# Varying a minibinder against an HD/PDEase domain-containing protein

The target is an HD/PDEase domain-containing protein from unclassified Candidatus Bathyarchaeota.

Target sequence: METLTPLVETIKDSELRRMVQELLTDPPGGLPQPALPLGTCPAGAYQHHSYLGGLVQHTLSVHRIAMTLCDIVEELYGGEVDRDLVKAGAIIHDVMKTYCYEPNGGGGFQTSEYGGMVDHLTLLVAEMHRRGYPTGLIHVVAGHHGDVGPTKPKTLEALVVSVADQADSDLNGKLLRAAEYLLRRSGEQRPQIGSALDALRVVAAKSREGWPGVQRLTES

Starting binder sequence: GLLAQIAEVLPDLSEEEREDFAMYVQVFYGDDKDDDIDADIPLTPEELRKAYRLFLIFEEIFVK

Predicted complex (target, then binder):
Amino acid sequence: METLTPLVETIKDSELRRMVQELLTDPPGGLPQPALPLGTCPAGAYQHHSYLGGLVQHTLSVHRIAMTLCDIVEELYGGEVDRDLVKAGAIIHDVMKTYCYEPNGGGGFQTSEYGGMVDHLTLLVAEMHRRGYPTGLIHVVAGHHGDVGPTKPKTLEALVVSVADQADSDLNGKLLRAAEYLLRRSGEQRPQIGSALDALRVVAAKSREGWPGVQRLTES
Amino acid sequence: GLLAQIAEVLPDLSEEEREDFAMYVQVFYGDDKDDDIDADIPLTPEELRKAYRLFLIFEEIFVK
Repeated sequence: METLTPLVETIKDSELRRMVQELLTDPPGGLPQPALPLGTCPAGAYQHHSYLGGLVQHTLSVHRIAMTLCDIVEELYGGEVDRDLVKAGAIIHDVMKTYCYEPNGGGGFQTSEYGGMVDHLTLLVAEMHRRGYPTGLIHVVAGHHGDVGPTKPKTLEALVVSVADQADSDLNGKLLRAAEYLLRRSGEQRPQIGSALDALRVVAAKSREGWPGVQRLTES
Repeated sequence: GLLAQIAEVLPDLSEEEREDFAMYVQVFYGDDKDDDIDADIPLTPEELRKAYRLFLIFEEIFVK
């Protein structure tokens, strides 16, 4: 929450800013299990940002990429984009993942029983509808999985958030998988990668030192 | 298992090449952290061939 506050404060529309703040600080009640704390929640069980604090890190990255895409639309394409709507959508798009994951007992995370039954996007759209949030904001969230999601982005703002989400997810996921492969190939049976930096260190060690560098990291 | 699937779809690979590729498939396409390199992964032959092309690129960037 506190690490996302600076981003929320940049939303100029006061009603939209309030909606984003409320969703981050007043989660839905009556669910079968409590939410993970926002600051500890992963952004997934395996595919990307699958470590402590991954959700907030992913959210910060998506917001930054989305704002850069907004700059491109306005400065290079000569178009117009609702930056407040993009900011709001980027900040909240994955927030219901706090109900979808649980610790797995081995230092990582797994999908909770509830998360296996109710997708985070479905939960978020339902909650935003229940709160009376504007359709434009609901659509940004509903369309952020792009062509593989249930709703294709039908607005520029939804497209921007979708592309940003895909870019960060893909980059992080490929780094985690590369690091995992290198560690396994050097003899580690069940590597646990606790951060994007840890993944980058494995990749860098292989590049700079070859397999001896990776082996050094497995002996921690 | 996965090694048999790879042998059927990519018969020209050596045993070592099959094992390296099997590990890549488990890491990039598996959901469970199964220690058995021969565990089944639900990929079609076409998906496995695509994965192999990606594996060759991955090896060039990160392994070689």

All structures and changes in binding described here are computed, and none has been tested by experiment.

## 1. E59Q

In the binder's third helix, E59 forms a salt bridge with target R185. Replacing it with glutamine leaves computed binding about the same, so the starting sequence remains the working design.

Q59, similar in size but uncharged, only grazes target Y181 and R185. The salt bridge seems to add little, perhaps because pairing the charges barely repays the cost of taking them out of water.

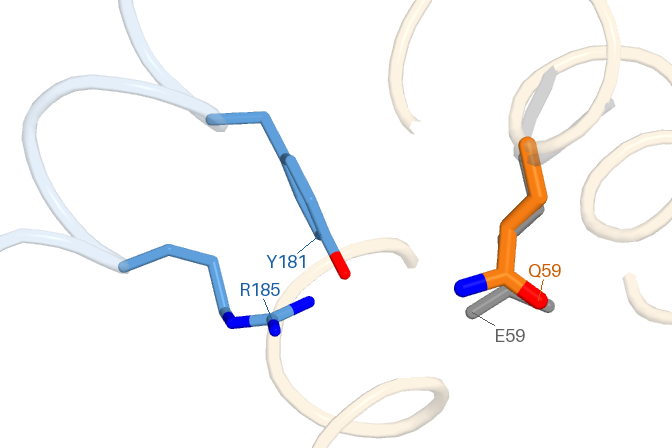
E59Q beside target Y181 and R185, with the old side chain in gray, the new one in orange and target residues in blue. Throughout, dashed lines are the polar contacts of just the one model drawn; the discussion ignores those that don't recur across predictions.

## 2. F55V

Binder F55, also in the third helix, rests against target Y181. A valine here is predicted to weaken binding, and F55 stays.

The variant cannot be placed reliably on the target, so its contacts are unknown. A short, branched side chain probably cannot cover the tyrosine as a phenylalanine ring does.

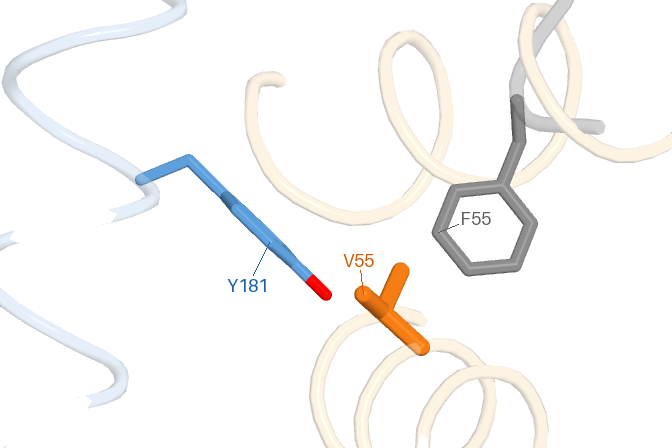
F55V and target Y181, with the variant laid onto the earlier design's pose.

## 3. D32G

D32 lies in a binder loop and has no lasting contact with the target. With glycine in its place, computed binding goes up sharply, and D32G enters the working design.

G32 merely brushes target Y46, too little to explain the gain. Glycine may let the loop adopt a backbone shape that aspartate resists, or removing a negative charge may ease repulsion within this acidic stretch of the binder.

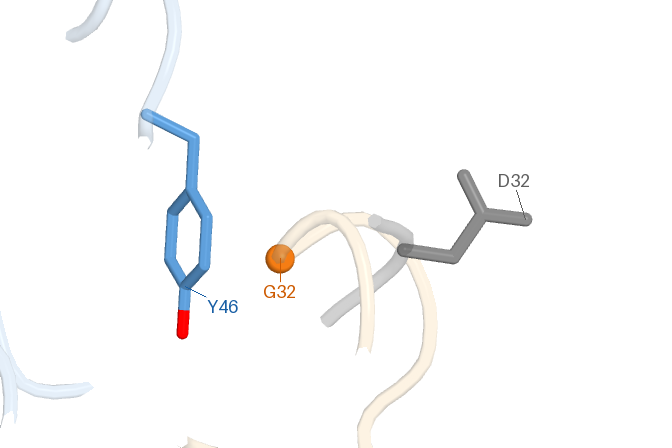
D32G near target Y46.

## 4. F62D

Near the end of the third helix, binder F62 lies against target A178 and V203. Mutation to aspartate is predicted to weaken binding greatly and is not kept.

No dependable bound arrangement emerges. The likely difficulty is that alanine and valine offer a nonpolar surface, which suits an aromatic ring but cannot compensate a carboxylate for the water it must shed.

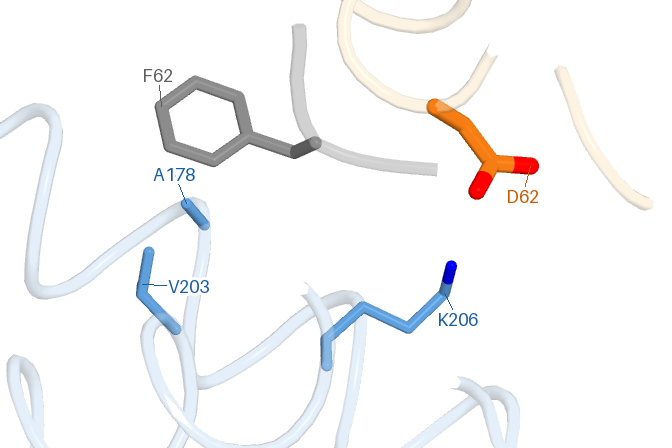
F62D laid onto the earlier design's pose, with target A178, V203 and K206.

## 5. M23L

M23, in the binder's second helix, nestles against target Y181, R184 and R185. When it becomes leucine, computed binding goes up, and the working design now carries M23L along with D32G.

L23 touches the same residues, while binder D35 gains a backbone hydrogen bond to target R184. Leucine has fewer rotatable bonds than methionine, so it may fill the same space while giving up less freedom on binding. The new loop contact could also contribute.

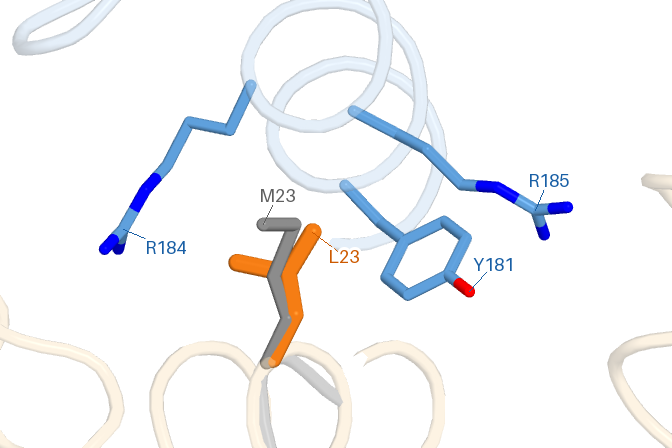
M23L among target Y181, R184 and R185.

## 6. L23A

This variant puts alanine in place of binder L23, which contacts target Y181, R184 and R185. Computed binding goes down steeply, so leucine is retained.

The binder's placement becomes uncertain. Taken together, methionine, leucine and alanine suggest that this position needs enough nonpolar bulk to reach the tyrosine ring and the hydrocarbon stems of the arginines. A methyl group probably leaves a gap.

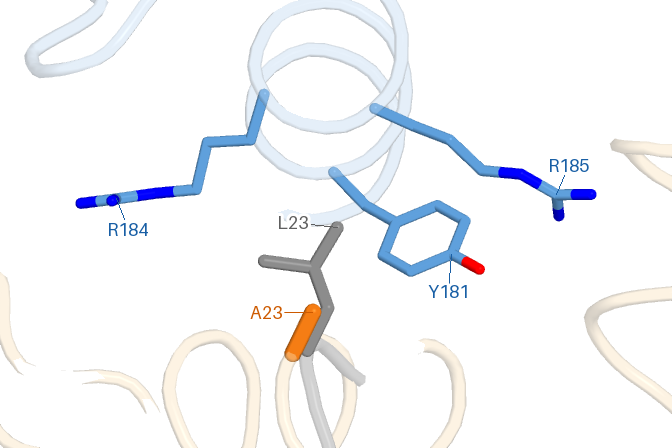
L23A with target Y181, R184 and R185.

## 7. E8K

E8 sits in the binder's first helix, without any consistent target contact. Reversing its charge with lysine makes essentially no difference to predicted binding, and the working design keeps E8.

K8 likewise finds no regular partner, so the position is presumably too far from the interface for its charge to matter.

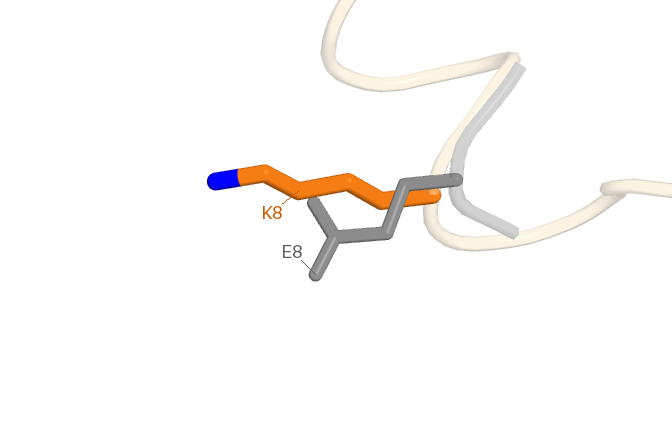
E8K, with no target residue close enough to be drawn.

## 8. D31N

Binder loop residue D31, which lightly touches target Y46, becomes asparagine. Computed binding holds roughly steady, and the mutation is left out.

N31 keeps the same faint contact. Removing a charge from this loop is apparently not enough in itself, which lends some support to the backbone explanation for D32G next door.

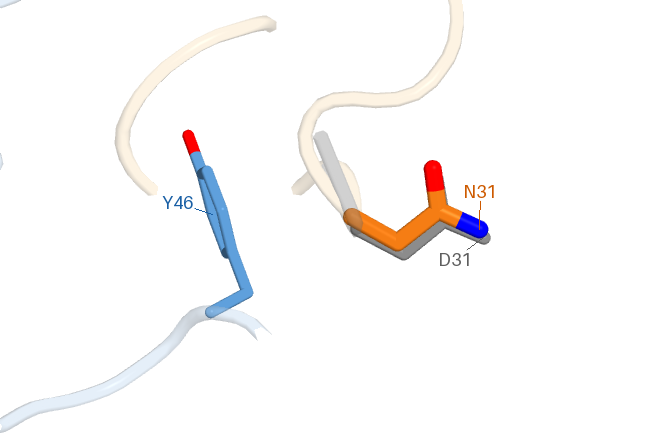
D31N near target Y46.

## 9. G30V

In the same binder loop, G30 skims target Y46 and Q47. Substituting valine is predicted to weaken binding, so glycine remains.

V30 has no persistent target contact. Elsewhere, binder V27 gains packing against target R184, but binder D35 loses its backbone hydrogen bond to that arginine. Valine permits far fewer backbone angles than glycine and may push the loop into a less suitable shape.

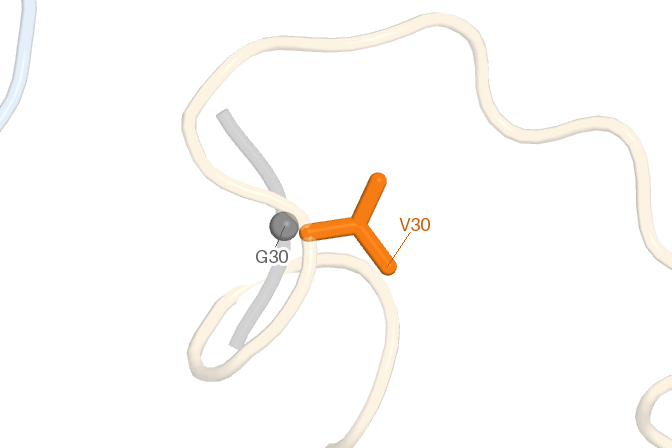
G30V, with no target residue near enough to appear.

## 10. F28Y and F55R

Binder F28, in the second helix against target R177, becomes tyrosine, while binder F55, against target Y181, becomes arginine. Computed binding goes down by a wide margin, and neither mutation is carried forward.

Y28 still lies against R177. R55 hydrogen-bonds to Y181 but brings its positive charge close to target R185. Binder V27 also gains contact with Y181, and binder E59 regains its starting salt bridge with R185, which had lapsed in the working design.

Charge repulsion and the lost ring at position 55 are plausible causes, the latter consistent with F55V, but the effect of F28Y cannot be separated out.

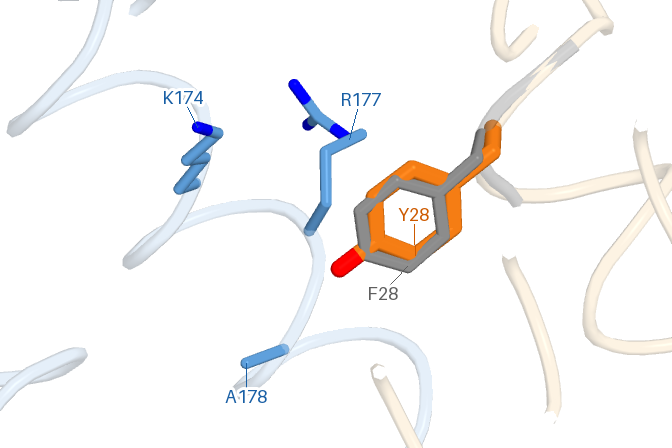
F28Y with target K174, R177 and A178.

## 11. F58V

From the third helix, binder F58 presses on target A178 and Y181. Exchanging it for valine is predicted to weaken binding severely, and the working design is unchanged.

The model settles on no trustworthy placement. As at position 55, being nonpolar seems insufficient, and the reach and broad face of the ring probably matter.

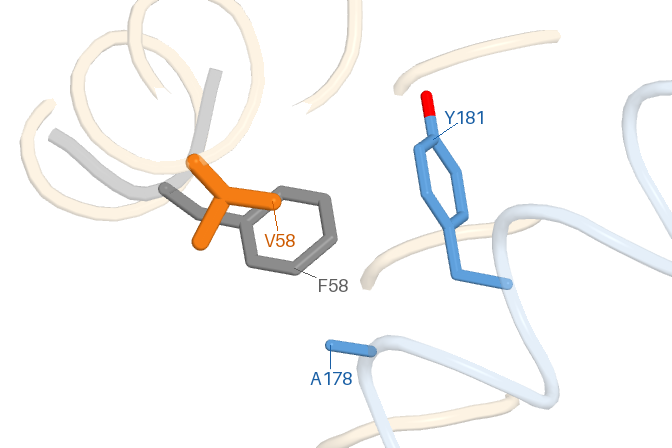
F58V beside target A178 and Y181.

## 12. Q26N and D34S

Binder Q26, in the second helix, becomes asparagine, and loop residue D34 becomes serine. The old residues make only glancing contact with target Y46 and R184, respectively. The pair is predicted to strengthen binding, and both join the working design.

N26 hydrogen-bonds to R184, while S34 has no stable target contact. Binder V27 recovers its packing against R184, and binder E59 its salt bridge with target R185. The shorter amide may be well placed to meet R184, but neither mutation is tested alone, so the gain belongs to the pair.

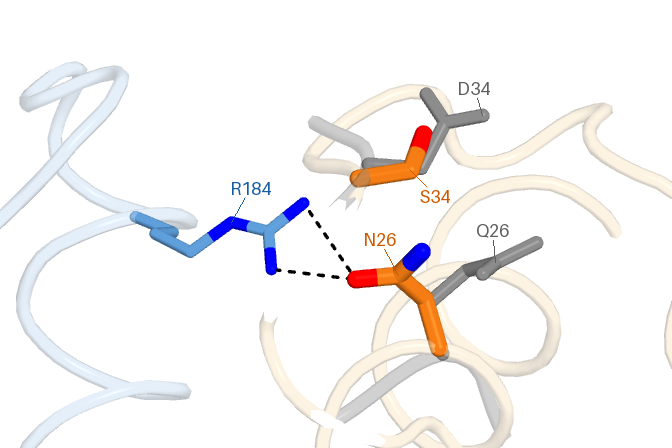
Q26N and D34S with target R184.

## 13. F62D

Aspartate again replaces binder F62, the ring against target A178 and V203, now in the updated working design. Computed binding goes down sharply, and F62 is kept.

D62 leans on target K206 and makes a backbone hydrogen bond to it. Binder V27 and F28 gain packing against target Y181 and A178, respectively, and binder E59 hydrogen-bonds to Y181. These additions apparently cannot make up for the ring's lost nonpolar packing, a reminder that new contacts need not mean a better design.

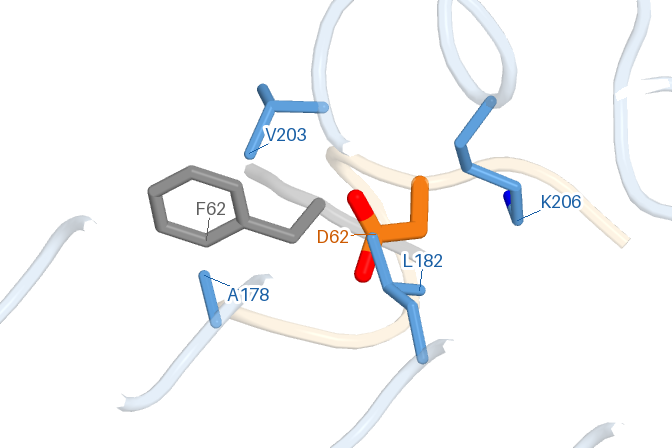
F62D with target A178, L182, V203 and K206.

## 14. F28L

Leucine takes the place of binder F28, which lies along target R177. Predicted binding is about level, so the working design retains phenylalanine.

L28 preserves the contact with R177, and binder D31 gains a hydrogen bond to target Q47. A sizeable nonpolar side chain seems adequate here, even without an aromatic ring.

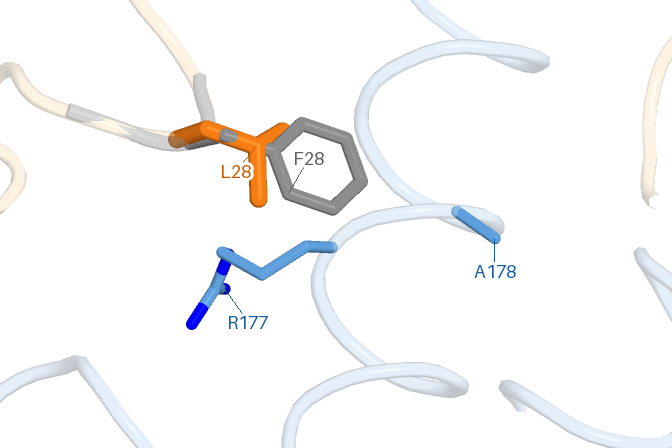
F28L beside target R177 and A178.

## 15. F62M

Binder F62, in contact with target A178 and V203, is changed to methionine. This is predicted to weaken binding and is not adopted.

M62 still meets V203 and makes a backbone hydrogen bond to target K206, but no longer covers A178. Binder V27 gains contact with target Y181. The loss is milder than with aspartate, suggesting that methionine supplies suitable chemistry without the breadth of a ring.

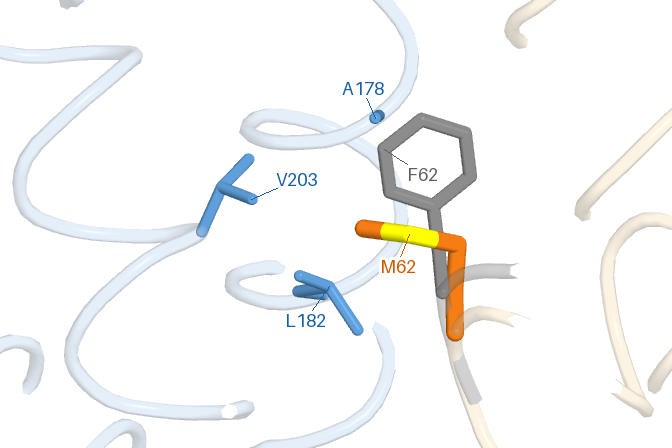
F62M with target A178, L182 and V203.

## The final design and what the target favors

The best design overall is variant 12, carrying M23L, Q26N, D32G and D34S. Its computed binding is far stronger than the starting design's, and its interface is predicted with confidence.

Final binder sequence: GLLAQIAEVLPDLSEEEREDFALYVNVFYGDGKSDDIDADIPLTPEELRKAYRLFLIFEEIFVK

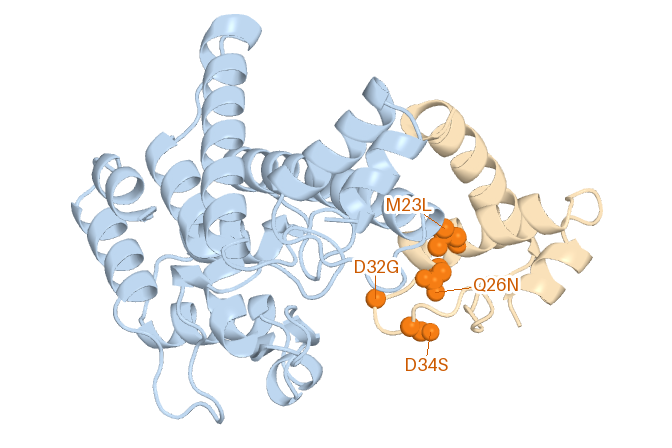
The final complex, with the target in pale blue, the binder in pale orange and side chains that differ from the start as orange spheres.

The predictions favor broad nonpolar coverage of the target's helical surface around A178, Y181 and V203. On the binder, that means phenylalanine at 55, 58 and 62 and leucine at 23, while position 28 accepts phenylalanine or leucine. Binder Y24 and V27 also pack into the interface, though neither is varied.

Polar contacts surround this core in the model: binder D20 and E59 pair with target R185, binder N26 and D35 hydrogen-bond to target R184, and D35 also pairs with target R190. Backbone hydrogen bonds link binder V27 to target Y46 and binder V63 to target K206. The charge on E59 appears dispensable, at least in the starting design.

The predictions also favor glycine at binder loop positions 30 and 32, and N26 together with S34. They argue against small side chains at 23, 55 and 58, aspartate or methionine at 62, valine at 30 and, less certainly, a positive charge at 55 beside target R185.